Scientist: The site on this N-acetylmuramoyl-L-alanine amidase family protein, from the Bacillus cereus group, mixes strand backbone, hydrophobic patches and charges of both signs. How does a nanobody satisfy them all? Residues are numbered sequentially along each chain.

Target sequence: AMQTGWQEIENKRYYFDSDGVMQTGSTSIDEITYNFDNSGALIPTGEARWIKDGSNKYYLKSNGVMQTGWLELEEKTYYFDNNGAMQKEWLQLDGKTHYFDSNGVMQTGLVKVG

Starting nanobody: QVQLQESGGGLVQAGGSLRLSCAASGSISSKYNMGWYRQAPGKQRELVAHSYGPYVTRYADSVKGRFTISRDNAKNTVYLQMNSLKPEDTAVYYCNAVSALSPSDDDDYWGQGTQVTVSS

Modelled complex:
């Protein structure tokens, strides 16, 4: 079947454009430039890092893949949407309401509404 | 805390090239995402290019294909290679370091800027 978008195969990441073409070399995806080797595998950054881009914040994992979903770092819990954007304030997930502070950290217990 | 010093600006004819450098006072490899912004008189400061580690970059549409950001971590230096310069590229260019270690807004650092002037 034709592959599109990001794919993870045997712990390596690949990107296929909307026509199913595997990307190699320097490729811009959603205004971020990534680098792929000549076999199509994403060349990792080597270190995980936070990215701040305008009003959005992202977490790039050490394998070069943008974090989505839940993340725990140093006893702090974060959530990233399907585009990788860190969520803040109130968010309803799986029928439960969560609150994340201005740094994206999930809060538990009583939250003062201000 | 990091201090940033830009160099390499100047006057150049349209179609020409310049290479800007930004020397950092400490290790930048894992601690900072590095970038370049510019501000023309009477305009808002705008992104030119930003590097998120050695292989992930973002460019403003107006400079794609003409400008290249690169990084030499051993020298703690970030470069902006500017080719095919146009009069509308005239601006003060600023180096920027943004913490890669946390989502906090408190760790943004800026250089003093270097003037680039492109004559027609």
């Amino acid at each position: 079947a034709m592959q599109t978008g990001w794919q993870e195969i045997e712990n390596k990441r690949y990107y296929f454009d909307s026509d199913g073409v595997m990307q190699t070399g320097s490729t811009s995806i959603d205004e971020i430039t990534y680098n792929f080797d000549n076999s199509g595998a994403l060349i990792p950054t080597g270190e995980a890092r936070w990215i701040k881009d305008g009003s959005n914040k992202y977490y790039l994992k050490s394998n070069g893949v943008m974090q989505t979903g839940w993340l725990e770092l140093e006893e702090k819990t974060y959530y990233f949407d399907n585009n990788g954007a860190m969520q803040k304030e109130w968010l309803q997930l799986d029928g439960k309401t969560h609150y994340f502070d201005s740094n994206g950290v999930m809060q538990t217990g009583l939250v003062k509404v201000g | 805390q990091v201090q940033l010093q830009e160099s390499g600006g100047g006057l150049v004819q349209a179609g020409g090239s310049l290479r800007l450098s930004c020397a950092a006072s400490g290790s930048i490899s894992s601690k900072y995402n590095m970038g370049w912004y510019r501000q023309a008189p009477g305009k808002q400061r705008e992104l030119v290019a930003h590097s998120y580690g050695p292989y992930v970059t973002r460019y403003a549409d107006s400079v794609k294909g003409r400008f290249t950001i690169s990084r030499d971590n051993a020298k703690n230096t970030v470069y902006l290679q500017m080719n095919s310069l146009k009069p509308e590229d005239t601006a003060v260019y600023y180096c920027n370091a943004v913490s890669a270690l946390s989502p906090s807004d408190d760790d943004d650092y800026w250089g003093q800027g270097t003037q680039v002037t492109v004559s027609s």

Colleague: Polar groups that give up water need new partners, and nonpolar ones need a close fit. Every structure and binding change here is computed, with no measurement to confirm it.

Scientist: Does p.Thr57Ile/p.Leu101Tyr/p.Pro103Arg show enhanced affinity over the starting design, our incumbent?

Colleague: No, predicted affinity is greatly diminished. In the incumbent, CDR2's Thr57 pairs backbones with target Thr33. In CDR3, Leu101 grazes target Trp50, while Pro103 rests against target Trp50 and Asn103 and hydrogen-bonds through its backbone to target Lys57. The variant has no reliable placement, so blame is hard to assign.

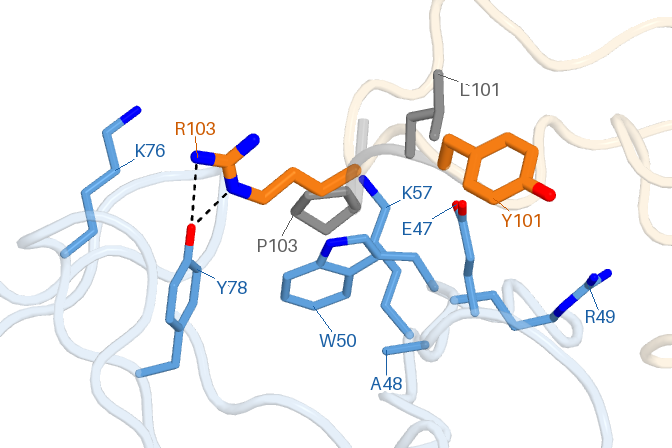
Edits p.Pro103Arg/p.Leu101Tyr near target Trp50 and Lys57, with old side chains gray, new ones orange and target residues blue. Dashes in these pictures mark polar contacts in a single prediction; some don't hold up in repeat predictions, and the text doesn't count them.

Scientist: Give me a call on p.Tyr52Met/p.Pro103Leu: keep, cut, or indifferent?

Colleague: Cut; predicted binding worsens sharply. CDR2 loses the Tyr52 ring that lies against target Ile51, and CDR3 loses a proline that may hold it in shape. No dependable pose emerges.

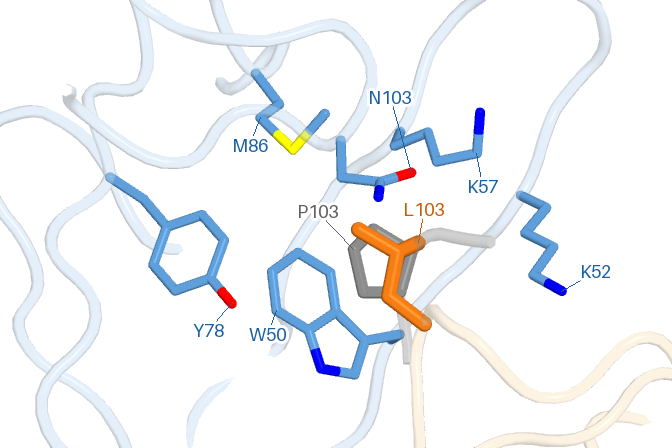
Edit p.Pro103Leu near target Trp50, Met86 and Asn103.

Scientist: Would you expect p.Tyr59His/p.Ser99Arg/p.Ser102Gly to help this binder engage the target?

Colleague: No, it should hinder engagement severely. Tyr59 only brushes target Thr33, and both CDR3 serines brush target Trp50. The new pose is uncertain, but arginine may be unwelcome near target Lys52, and glycine may loosen the loop.

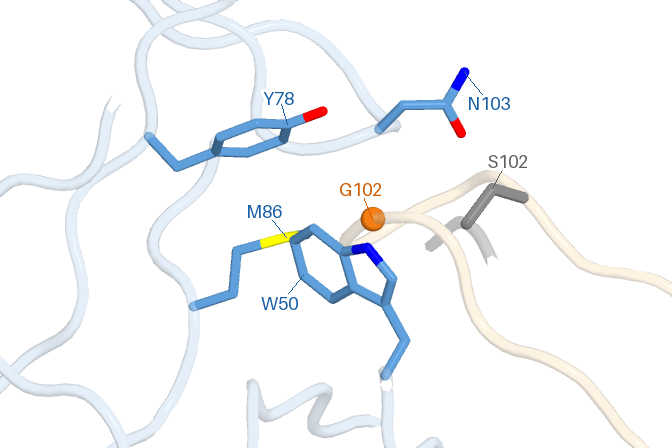
Edit p.Ser102Gly, overlaid on the incumbent's pose, near target Trp50 and Tyr78.

Scientist: For p.Gly53Gln/p.Ala100Lys/p.Leu101Phe, which way does binding move?

Colleague: Steeply downward, in the prediction. CDR2's Gly53 skims target Arg49, while CDR3's Ala100 lies against it and pairs backbones with target Trp50. The variant finds no convincing pose; crowding and added positive charge beside that arginine are plausible causes.

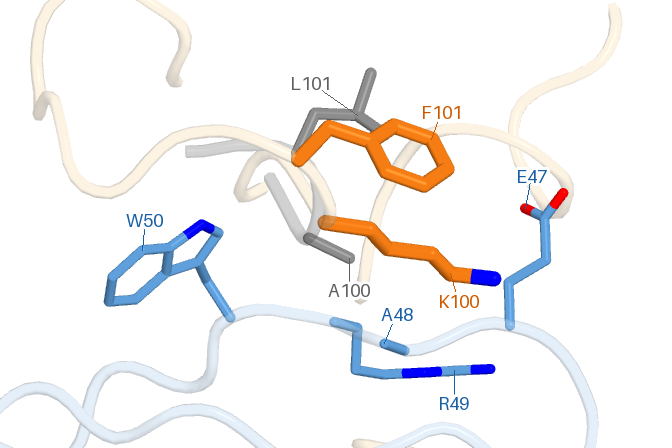
Edits p.Ala100Lys/p.Leu101Phe near target Arg49 and Trp50.

Scientist: Is affinity enhanced with p.Ser29Ala/p.Asn33Phe/p.Leu101Ile?

Colleague: No, computed affinity is diminished. In CDR1, Asn33 hydrogen-bonds to target Arg49 and the backbone of target Trp50, whereas phenylalanine merely leans on the arginine. Position 29 loses its backbone bond to that arginine, and Ile101 remains peripheral. The pose shifts, shedding contacts with target Ile43, Thr45 and Asn103. I infer that packing poorly replaces those hydrogen bonds.

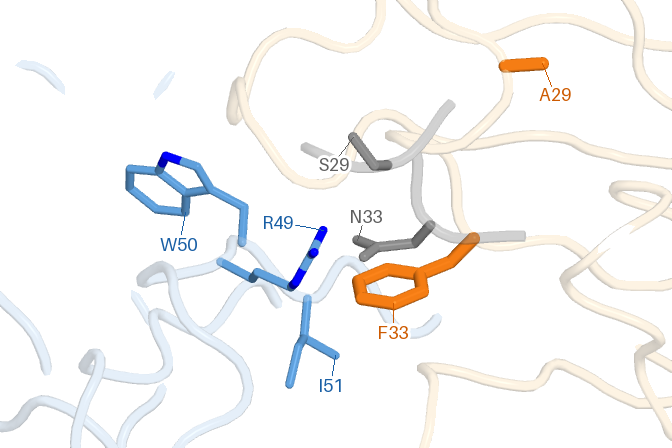
Edits p.Asn33Phe/p.Ser29Ala near target Arg49 and Trp50.

Scientist: Keep, cut, or indifferent on p.Tyr32Arg/p.Asn33Ser/p.Pro103Leu?

Colleague: Cut; modelled binding is far weaker, and the pose is unresolved. CDR1's Tyr32 bonds through its backbone to target Arg49, so arginine there could bring like charges together. Ser33 may be too short for asparagine's bonds, and Pro103 is gone again.

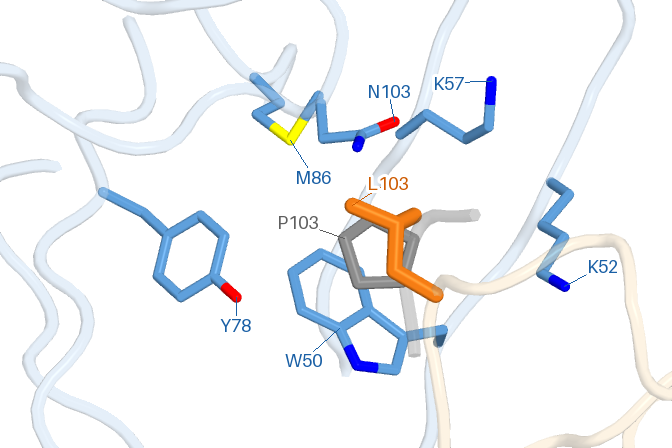
Edit p.Pro103Leu near target Trp50, Lys57 and Tyr78.

Scientist: Should p.Gly53Gln/p.Ala100Phe/p.Ser104Trp help engagement?

Colleague: No, it is expected to hinder it. Gly53 and Ala100 sit by target Arg49, and CDR3's Ser104 lightly touches target Lys57 and Asn103. All three grow considerably, which suggests crowding, though there is no trustworthy pose to show it.

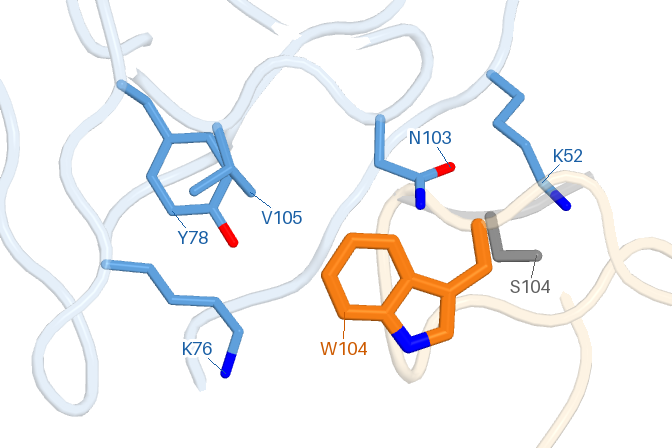
Edit p.Ser104Trp near target Lys52, Tyr78 and Asn103.

Scientist: What is the direction of any change for p.Tyr55Asn/p.Arg58Lys/p.Ser99Asp?

Colleague: Upward: predicted binding improves, and this becomes the incumbent. CDR2's Tyr55 lay across target Ile43, Pro44 and Thr45. Asn55 keeps the isoleucine contact, hydrogen-bonds to the backbone of target Pro44 and adds backbone pairing with target Asn35. Lys58 preserves arginine's salt bridges to target Glu31 and Asp53. Asp99 gains a salt bridge and a backbone bond to target Lys52, although Ala100 loses its packing against target Arg49. Better polar matching probably explains the gain, but no edit is isolated.

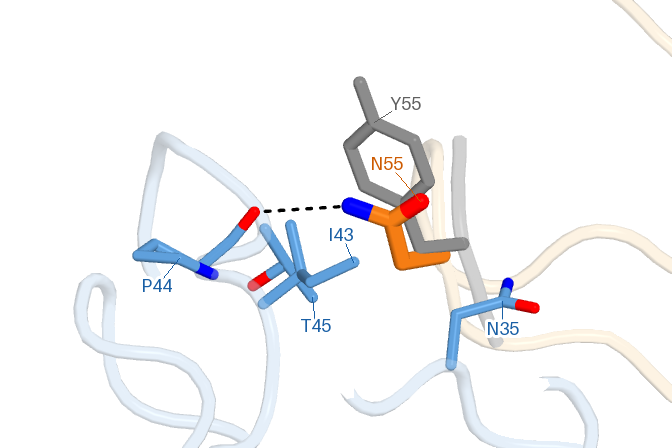
Edit p.Tyr55Asn near target Asn35, Ile43, Pro44 and Thr45.

Scientist: Does p.Tyr52Phe/p.Asp99Pro enhance affinity over that incumbent?

Colleague: No, predicted affinity is diminished. Phe52 keeps tyrosine's contacts with target Ile51 and Arg49, but Pro99 gives up both links to target Lys52. The backbones of binder Ser102 and Ser104 release that lysine too. Binder Asp108 picks up a salt bridge to it, apparently without compensating.

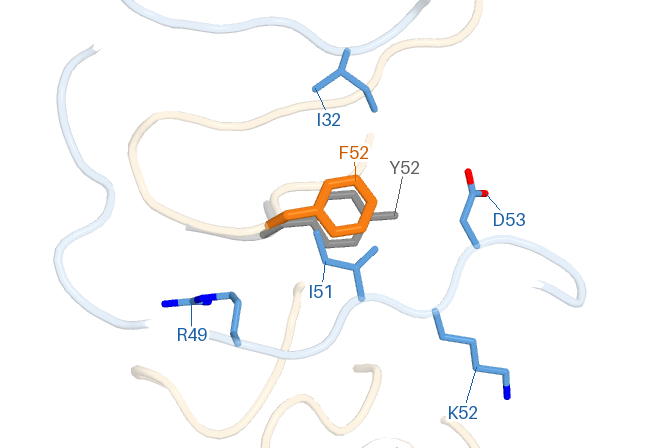
Edit p.Tyr52Phe near target Arg49, Ile51 and Asp53.

Scientist: Your call on p.Val56Leu/p.Asp108Asn?

Colleague: Keep; computed binding improves, so both edits carry forward. CDR2's Val56 touches target Tyr34 and Leu60, while Leu56 settles against target Ile32 and Tyr34. The longer side chain may fill this hydrophobic patch better. Position 108 in CDR3 has no lasting contact before or after, though removing its charge could matter.

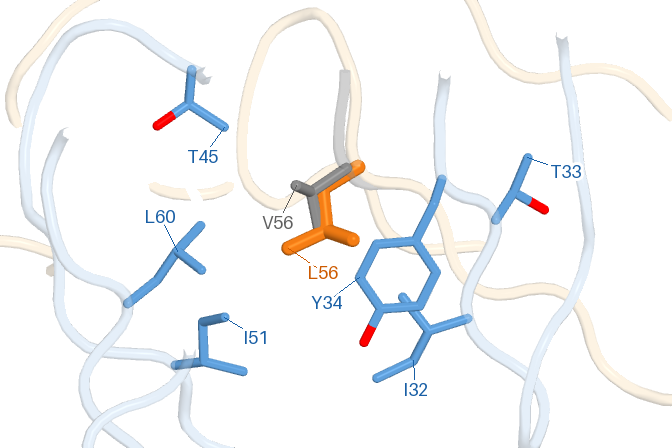
Edit p.Val56Leu near target Ile32, Tyr34 and Leu60.

Scientist: Would you expect p.Val98Asn/p.Ser104Val to help?

Colleague: No, it should hinder engagement badly. CDR3's Val98 lies against target Lys52, which Asn98 hardly reaches. Val104 keeps serine's backbone bond to that lysine and adds contact with target Asn103, but Pro103 loses its own contact there, and Asp99 loses its salt bridge. Nonpolar support for the lysine's long side chain may be important.

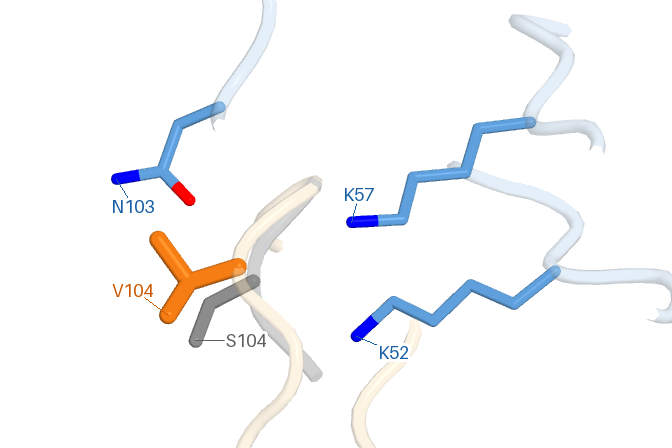
Edit p.Ser104Val near target Lys52, Lys57 and Asn103.

Scientist: Which direction does binding take with p.Leu56Met/p.Lys58Arg/p.Leu101Glu?

Colleague: No directional change is predicted, so the incumbent stays. Met56 extends leucine's contacts to target Ile51 and Leu60, Arg58 keeps both salt bridges, and Glu101 still just grazes target Trp50. Nearby, CDR2 gains some hydrogen bonds and loses others. These positions seem tolerant, unless the effects cancel.

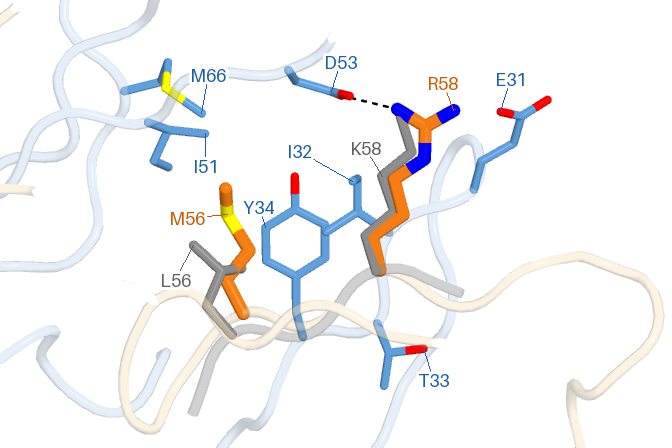
Edits p.Leu56Met/p.Lys58Arg near target Glu31, Ile32, Tyr34 and Asp53.

Scientist: Is affinity any higher with p.Tyr52Val/p.Asp99Glu?

Colleague: No, modelled affinity is lower. Val52 still touches target Ile51 and makes a backbone bond to target Arg49, but offers less surface than tyrosine. Glu99 keeps the backbone bond to target Lys52 without the salt bridge, so matching charge alone appears insufficient. Either edit could be responsible.

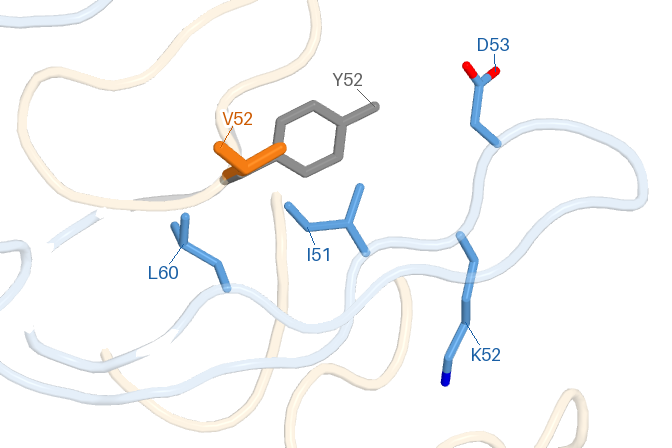
Edit p.Tyr52Val near target Ile51 and Leu60.

Scientist: Keep, cut, or indifferent for p.Ser29His/p.Tyr52Arg/p.Gly53Arg?

Colleague: Cut; predicted binding falls drastically, with no credible docking arrangement. Ser29 and Gly53 skim target Arg49, and Tyr52 covers target Ile51. Placing bulky cations beside an arginine and a hydrophobic side chain is a likely liability.

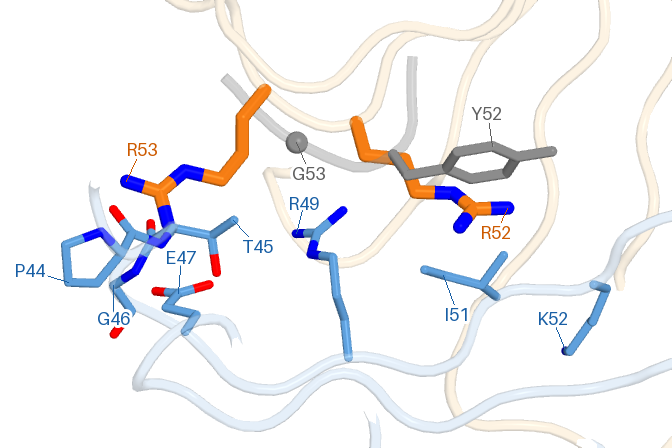
Edits p.Tyr52Arg/p.Gly53Arg, overlaid on the incumbent's pose, near target Arg49 and Ile51.

Scientist: Do you expect p.Thr57Glu/p.Val98Thr/p.Ala100Pro to aid engagement?

Colleague: No, it should hinder engagement greatly. Each replacement keeps its predecessor's contacts, and Glu57 even adds a hydrogen bond to target Asn35. Yet Asp99 loses both links to target Lys52, and Pro103 leaves target Tyr78. The edits flanking Asp99 may distort CDR3, though the contacts hardly explain so large a drop.

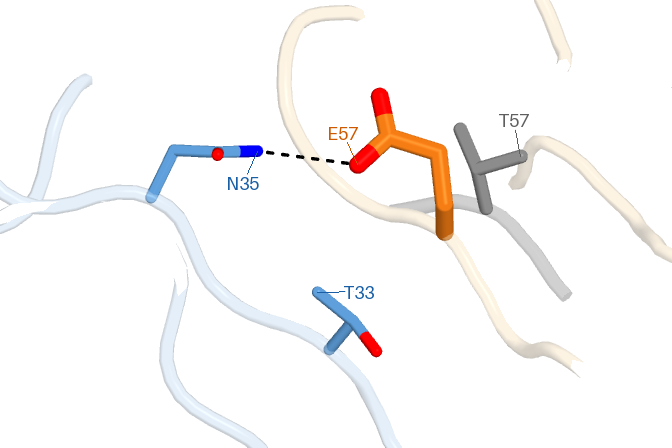
Edit p.Thr57Glu near target Thr33 and Asn35.

Scientist: For p.Tyr32Val/p.Gly53Ala/p.Thr57Ala, which way does binding go?

Colleague: Upward in the prediction, making this the incumbent. Val32, like the tyrosine, only skims target Arg49. Ala53 adds light contacts with target Thr45 and Leu60, perhaps filling a small gap. Ala57 loses a hydrogen bond but retains backbone pairing with target Thr33. CDR1's unedited Lys31 now forms a salt bridge with target Glu47 and bonds to the backbone of target Ala48, which may contribute. Asp99 loses its salt bridge, so that pairing looks dispensable here.

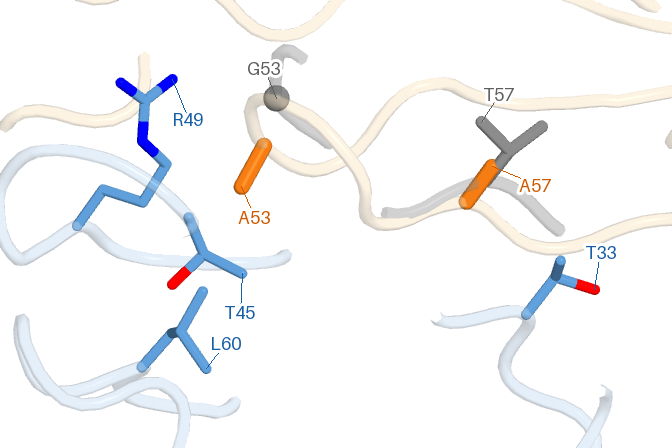
Edits p.Thr57Ala/p.Gly53Ala near target Thr33, Thr45, Arg49 and Leu60.

Scientist: Does p.Tyr52Ser/p.Ala53Gly/p.Ser102Arg enhance affinity?

Colleague: No, predicted affinity is greatly diminished, and the pose is undetermined. The incumbent's Tyr52 nestles against target Ile32, Ile51 and Asp53, hydrogen-bonding to the aspartate; serine is unlikely to span that surface. Gly53 removes the added methyl, and Arg102 puts positive charge where serine's backbone meets target Lys52.

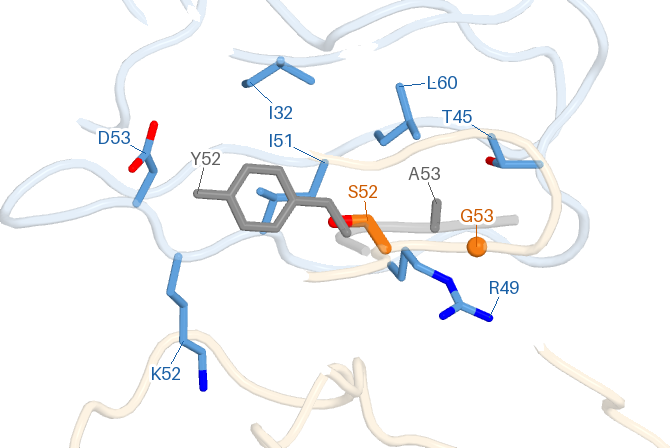
Edits p.Tyr52Ser/p.Ala53Gly near target Ile32, Ile51, Asp53 and Leu60.

Scientist: Which design comes out best overall?

Colleague: The one carrying p.Tyr32Val/p.Gly53Ala/p.Tyr55Asn/p.Val56Leu/p.Thr57Ala/p.Arg58Lys/p.Ser99Asp/p.Asp108Asn. It is predicted to bind far better than the start, with a confidently modelled interface.

Its sequence: QVQLQESGGGLVQAGGSLRLSCAASGSISSKVNMGWYRQAPGKQRELVAHSYAPNLAKYADSVKGRFTISRDNAKNTVYLQMNSLKPEDTAVYYCNAVDALSPSDDDNYWGQGTQVTVSS

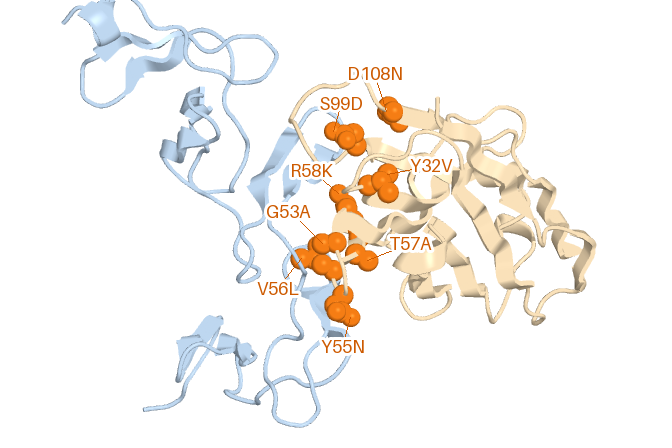
The final complex, with the target pale blue, the binder pale orange and side chains that differ from the start as orange spheres.

Scientist: So what does this target want from a binder?

Colleague: The predictions favor backbone pairing, from binder Asn55 and Ala57 to target Asn35 and Thr33, and from binder Ala100 to target Trp50. They favor tyrosine at binder position 52 and leucine or perhaps methionine at 56 for the hydrophobic patch around target Ile32, with a small residue at binder 53.

On the binder's polar side, they favor Asn33 for hydrogen bonds, Lys31 facing target Glu47, lysine or arginine at 58 between target Glu31 and Asp53, and Asp105 facing target Lys57. In CDR3, Val98, Asp99 and the backbones of Ser102 and Ser104 hold target Lys52, while Pro103 rests on target Trp50.

They disfavor replacing binder Tyr52 or Pro103, putting bulk at binder 53 or 100, and adding cations near target Arg49, Lys52 or Lys57. Since the edits came in groups, each preference remains an inference.